The target was the outer membrane protein assembly factor BamE from Pseudomonadota, represented by a sequence that may cover only one domain of the protein.

Target sequence: MKVLEIFPLAGVGFVKLGMSRAEVHAVMGAPSTSFLKVPTSPYPTDAWHHNGFQVFYGGIEPSVEFIELYRDCGFEVLCLGQHVFSTPASKLVEQFLTVTPFDPFDKELGNSYVFPALELAVWRPDMEEPQGKYFSTVGIGCVGYFSDGTAS

Starting binder, an 82-residue minibinder: MTKEQIFEKLLDYMEDLQVEKGLSEEAVMEQLQFQMQQFYESKGESFPELSDEELMESFRELSPKEQKEVLYAFKRQLRFKV

The site on BamE combined an aromatic surface (Phe66, Tyr70, Trp123, Tyr145 and Phe146), a stretch running from Phe35 to Pro39, and acidic residues including Glu65, Glu68, Glu108 and Glu129. The starting binder met it mainly with its fourth helix and C-terminal tail. All structures, and all gains, losses and neutral effects, were computational estimates rather than measurements. Each variant was compared with its parent, the best design up to that point.

Variant 1 changed arginine 76 to phenylalanine, and predicted binding was impaired. In the parent, Arg76 extended from the fourth helix to lie against target Tyr70 and Trp123. The variant could not be placed reliably on BamE, so its contacts were unknown. A rigid, uncharged ring may have been a poor substitute for a flexible cation near these aromatics and target Glu68.

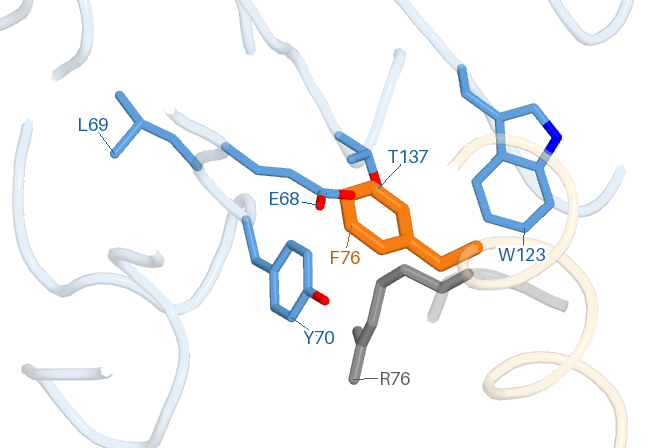
Arginine 76 to phenylalanine, overlaid on the parent's pose near target Glu68, Tyr70 and Trp123, with the old side chain gray, the new one orange and target residues blue. Only one of the repeated predictions is pictured each time, with dashes for its possible hydrogen bonds; the text goes by what most predictions agree on, which may be fewer bonds.

Mutation of glutamate 20 to glutamine, in the first helix, was predicted to be neutral for binding. The salt bridge to target Lys107 became a hydrogen bond with packing retained, and binder Lys75 gained a hydrogen bond to the backbone of target Pro125. The charge at position 20 appeared dispensable, but the parent was kept.

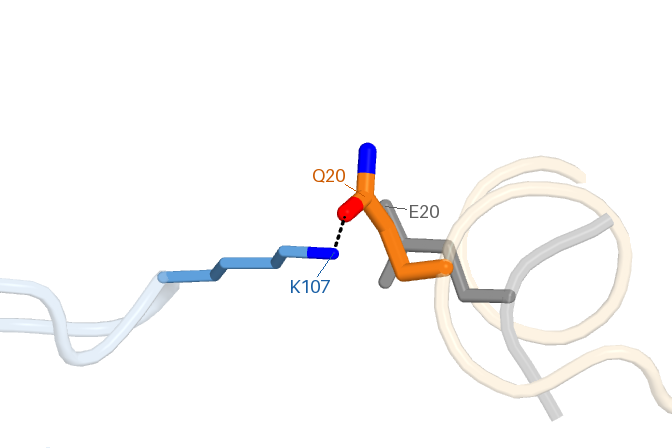
Glutamate 20 to glutamine, beside target Lys107.

With glutamate 30 changed to leucine, the modelled complex was likely no different in strength from the parent's. Glu30, in the second helix, had only grazed target Pro39, whereas leucine rested against it. Binder Tyr72 also gained a hydrogen bond to target Asp126. The added contacts brought no evident benefit, and the mutation was not retained.

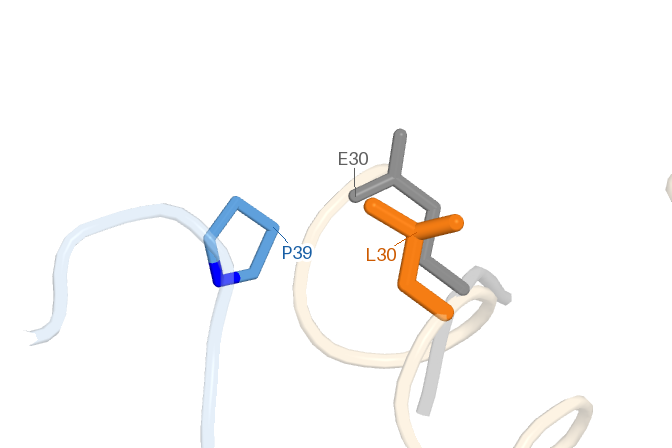
Glutamate 30 to leucine, beside target Pro39.

When glutamine 77 was changed to leucine, the parent was predicted to remain the better binder. Gln77, at the end of the fourth helix, had lain against target Lys37 and hydrogen-bonded to it through its own backbone. No dependable pose emerged for the variant. Leucine has the same backbone groups, so the side chain presumably mattered, perhaps because this spot favored a polar one.

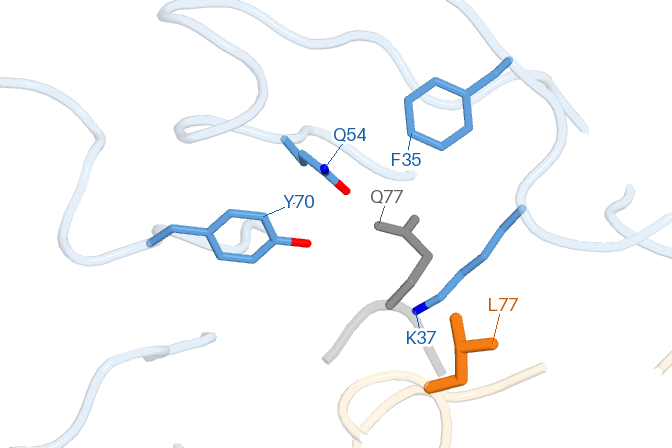
Glutamine 77 to leucine, overlaid on the parent's pose near target Phe35, Lys37, Gln54 and Tyr70.

Predicted binding was preserved on changing glutamine 31 to methionine. This second-helix glutamine had brushed target Lys37 and Val38, and methionine made fuller contact with Val38. The extra nonpolar contact apparently added little, and the parent was unchanged.

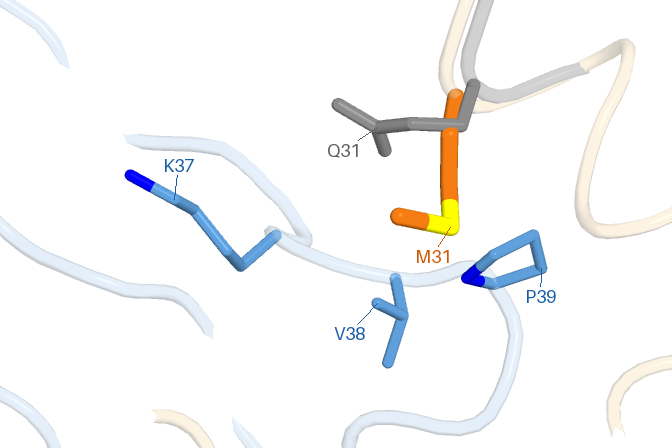
Glutamine 31 to methionine, near target Lys37, Val38 and Pro39.

Mutation of lysine 68 to arginine, in the fourth helix, was neutral for computed binding. Lys68 had formed a salt bridge with target Glu129, while arginine made only a glancing contact with Asp126. That ion pair therefore seemed to contribute little, as is common for exposed salt bridges. Lysine was kept.

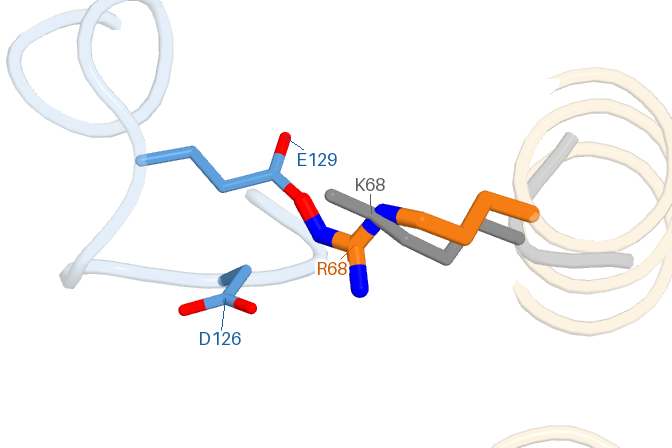
Lysine 68 to arginine, near target Asp126 and Glu129.

The complex bearing arginine 79 to tyrosine was predicted to be looser than the parent's. From the tail, Arg79 had formed salt bridges with target Asp106 and Glu108, donated a hydrogen bond to Ser112 and leaned on Trp123. The variant's position on BamE was uncertain. Tyrosine could in principle pack and hydrogen-bond, but it lacked the positive charge that probably suited this acidic patch.

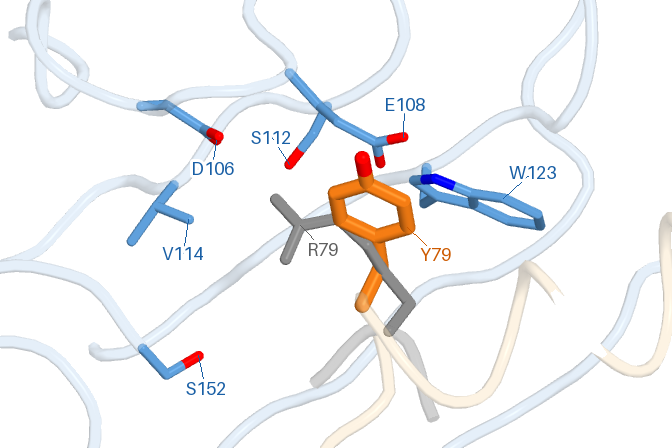
Arginine 79 to tyrosine, overlaid on the parent's pose near target Asp106, Glu108, Ser112 and Trp123.

With glutamine 31 changed to alanine, the parent was outperformed in predicted binding. Alanine kept only a faint contact with target Lys37 and no longer reached Val38, so new contacts did not explain the gain. Since the larger methionine had been neutral, a small, helix-favoring residue may have let the second helix settle more easily beside the target. This variant became the parent.

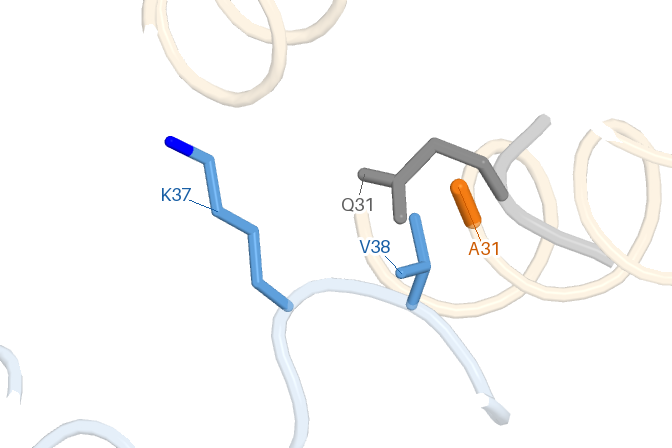
Glutamine 31 to alanine, near target Lys37 and Val38.

Changing phenylalanine 80 to tyrosine greatly improved predicted binding. In the parent, this tail residue sat against target Phe66, Glu68, Ala121 and Phe146. Tyrosine kept the nonpolar partners and exchanged Glu68 for Tyr145.

Neighboring binder residues also shifted. The backbone hydrogen bond to target Lys37 passed from Gln77 to Arg79, and Lys81 gained packing against target Glu65. Leu78 lost contact with target Lys37, and Arg79 lost its salt bridge to Asp106. No hydrogen bond was seen for the new hydroxyl, so the benefit may have come from a better seating of the whole tail. The mutation was carried forward.

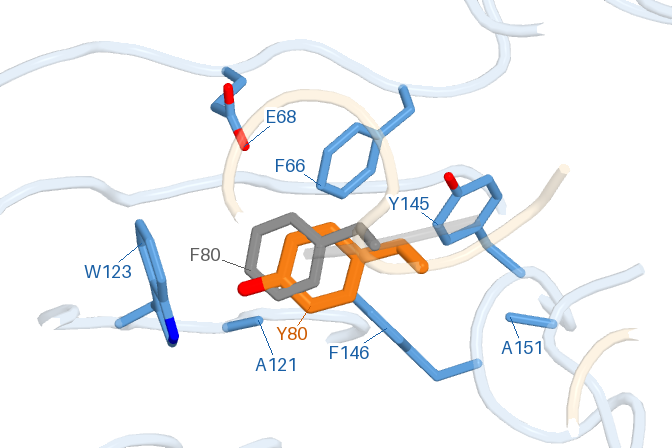
Phenylalanine 80 to tyrosine, among target Phe66, Glu68, Ala121, Trp123, Tyr145 and Phe146.

Mutation of glutamine 38 to valine, in the second helix, was predicted to be unfavorable for binding. Gln38 had lightly touched target Asn51, and valine made no lasting contact with BamE. Elsewhere, binder Lys21, Tyr72 and Lys81 gained polar contacts with the target's Thr150 backbone, Asp126 and Asp148, respectively. The contacts thus gave little reason for the decline, which may have reflected the low helix propensity of β-branched valine. Glutamine was retained.

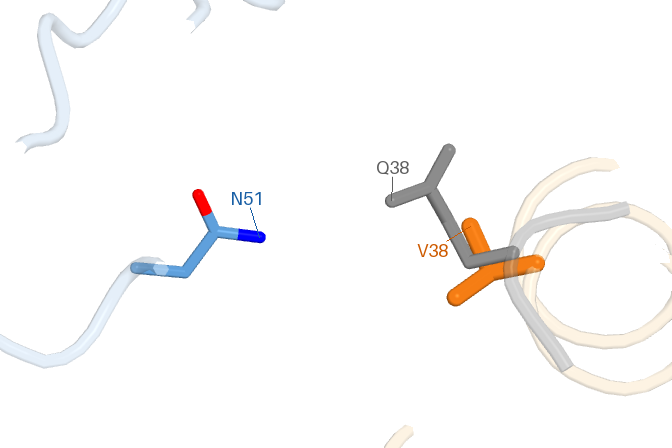
Glutamine 38 to valine, near target Asn51.

With glutamine 77 changed to tyrosine, the complex was predicted to be far looser than the parent's. In this parent, the Gln77 side chain hydrogen-bonded to the backbone of target Lys37. As with leucine, no reliable bound arrangement was found. The two results together suggested that the position needed a slender polar side chain, which neither a branched hydrocarbon nor a bulky ring could replace.

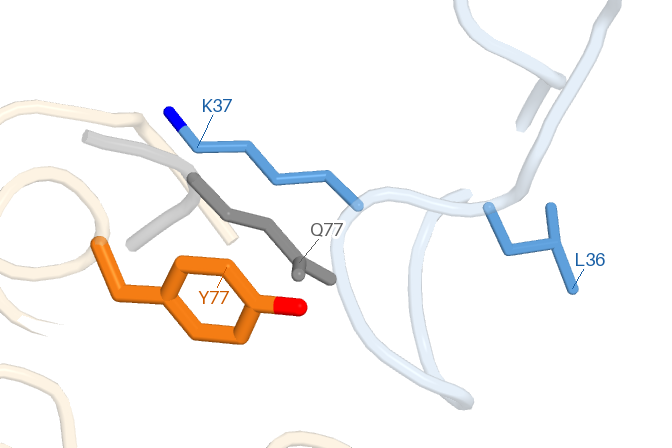
Glutamine 77 to tyrosine, overlaid on the parent's pose near target Leu36 and Lys37.

After mutation of tyrosine 72 to serine, the parent remained the better binder in the predictions. Tyr72 projected from the fourth helix onto target Pro125 and Asp126, whereas serine reached only Pro125. Aromatic rings pack well against proline, and the much smaller serine probably left this target loop less well covered.

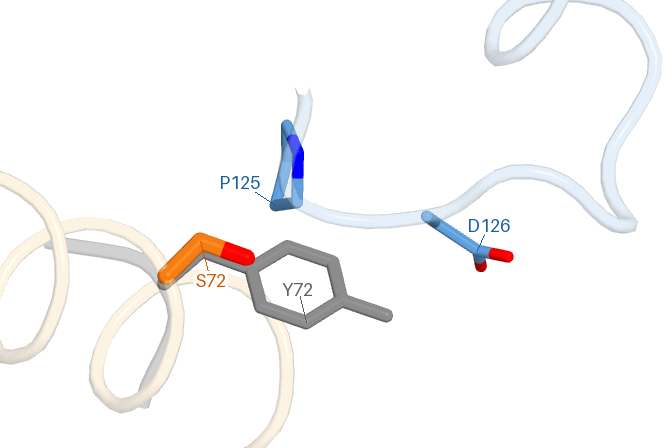
Tyrosine 72 to serine, beside target Pro125 and Asp126.

Predicted binding was severely impaired by changing lysine 81 to asparagine. Lys81, in the tail, had formed a salt bridge with target Glu65, contacted Glu65, Tyr145 and Ser152, and made backbone hydrogen bonds to Lys37 and Tyr145. Asparagine still bonded to Lys37 and Tyr145 but lost Glu65 and Ser152. In addition, binder Arg79 lost its backbone bond to target Lys37, and binder Tyr80 its packing on target Tyr145. The length and charge of lysine appeared to hold the surrounding tail in place, and it was kept.

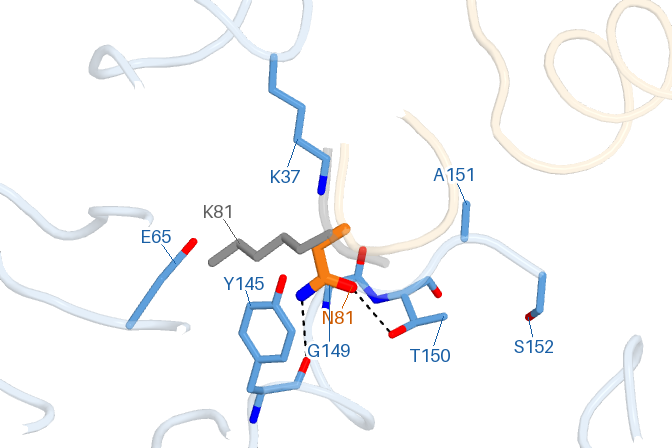
Lysine 81 to asparagine, near target Lys37, Glu65, Tyr145 and Ser152.

Mutation of phenylalanine 74 to leucine was favorable for predicted binding. Neither residue made a persistent contact with BamE from this fourth-helix position. Binder Tyr72 gained a hydrogen bond to target Asp126, while binder Glu30 lost contact with target Pro39. That hydrogen bond had also appeared in variants that were no better than their parents, so it was an unlikely explanation on its own. Leucine may instead have adjusted packing within the binder. This variant became the parent.

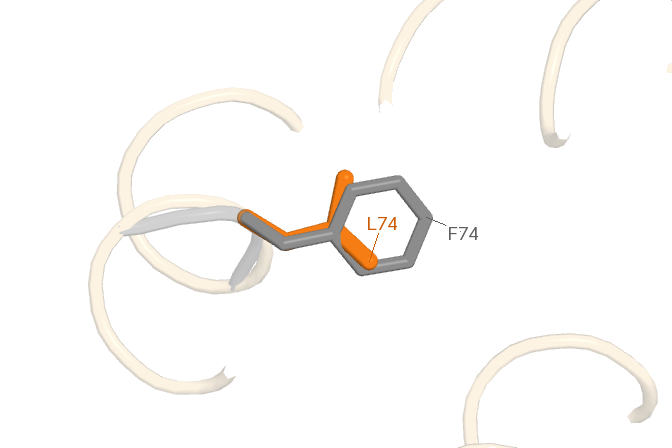
Phenylalanine 74 to leucine, with no target residue close enough to be drawn.

The modelled complex bearing phenylalanine 34 to arginine was likely looser than the parent's. Phe34, in the second helix, had rested against target Phe35, and arginine replaced this with a hydrogen bond to the backbone of target Lys37. Binder Arg76 also lost the parent's salt bridge to target Glu68 and hydrogen bond to the Asn51 backbone. The new polar contact apparently did not compensate for these losses, and phenylalanine was retained.

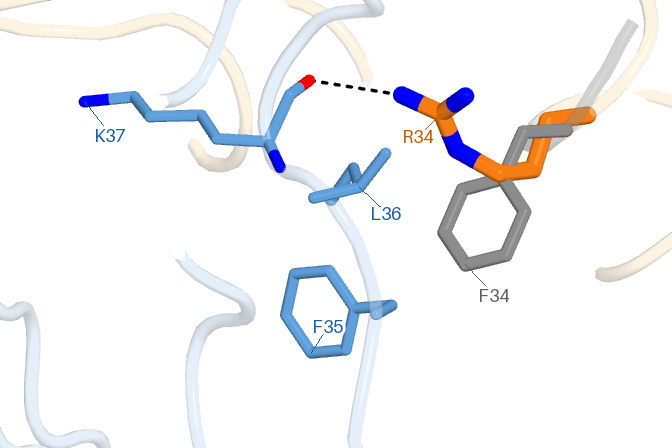
Phenylalanine 34 to arginine, near target Phe35, Leu36 and Lys37.

When lysine 75 was changed to glutamate, the parent was expected to remain the stronger binder. Both side chains lay against target Trp123 from the fourth helix, but a carboxylate is less suited to an indole face and to a largely acidic site. Binder Tyr72 lost its hydrogen bond to target Asp126, and Arg76 again lost its bonds to Asn51 and Glu68. The charge reversal may therefore have unsettled the neighboring part of the helix.

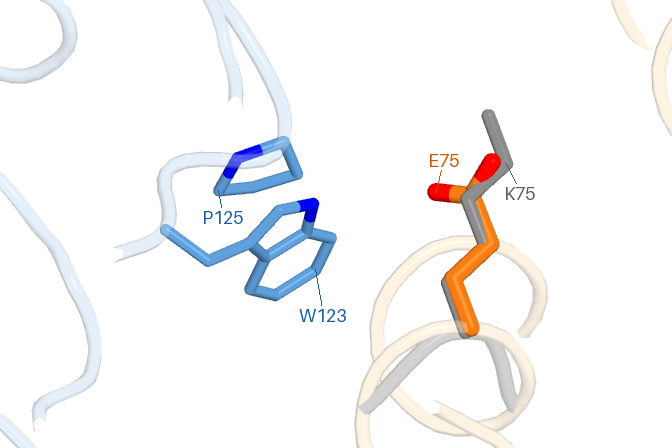
Lysine 75 to glutamate, beside target Trp123 and Pro125.

Changing leucine 23 to methionine, in the loop between the first two helices, strongly impaired predicted binding. Both residues contacted target Val38, and binder Glu30 regained contact with target Pro39, but Arg76 once more lost its bonds to Asn51 and Glu68. The local contacts did not account for so large an effect. Branched leucine may have fixed the loop and adjoining helices more firmly than flexible methionine, and it was kept.

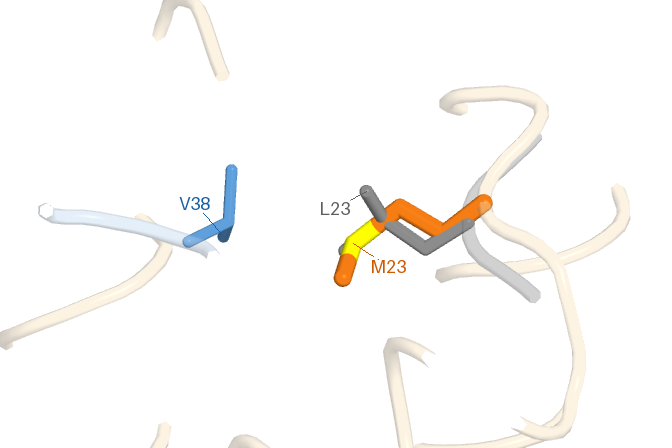
Leucine 23 to methionine, beside target Val38.

The best design overall carried glutamine 31 to alanine, phenylalanine 80 to tyrosine and phenylalanine 74 to leucine. It was predicted to bind far better than the starting binder, and its interface was modelled with confidence.

Final sequence: MTKEQIFEKLLDYMEDLQVEKGLSEEAVMEALQFQMQQFYESKGESFPELSDEELMESFRELSPKEQKEVLYALKRQLRYKV

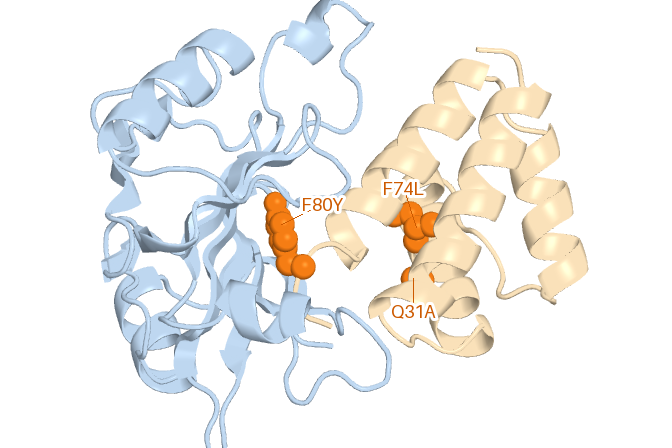
The final complex, with the target pale blue, the binder pale orange and the side chains that differ from the start shown as orange spheres.

The predictions favored an interface carried by the binder's fourth helix and tail. Tyrosine was preferred at position 80, against target Phe66, Ala121, Tyr145 and Phe146. Around it, long cationic side chains suited the acidic and aromatic surface: Arg76 at target Glu68, Tyr70 and Trp123, Arg79 at Glu108, Ser112 and Trp123, Lys81 at Glu65, and Lys75 at Trp123. Binder Gln77 supplied an amide for the target Lys37 backbone. Further support came from binder Tyr72 on target Pro125 and Asp126, Phe34 on target Phe35, and Leu23 on target Val38. Smaller side chains with little or no target contact were favored at positions 31 (alanine) and 74 (leucine).

The predictions disfavored removing or reversing the positive charges at positions 75, 76, 79 and 81, and placing leucine or tyrosine at 77. They also disfavored serine at 72, arginine at 34, valine at 38 and methionine at 23. The salt bridges at binder positions 20 and 68 appeared optional, and added nonpolar bulk at 30 or 31 offered no predicted advantage.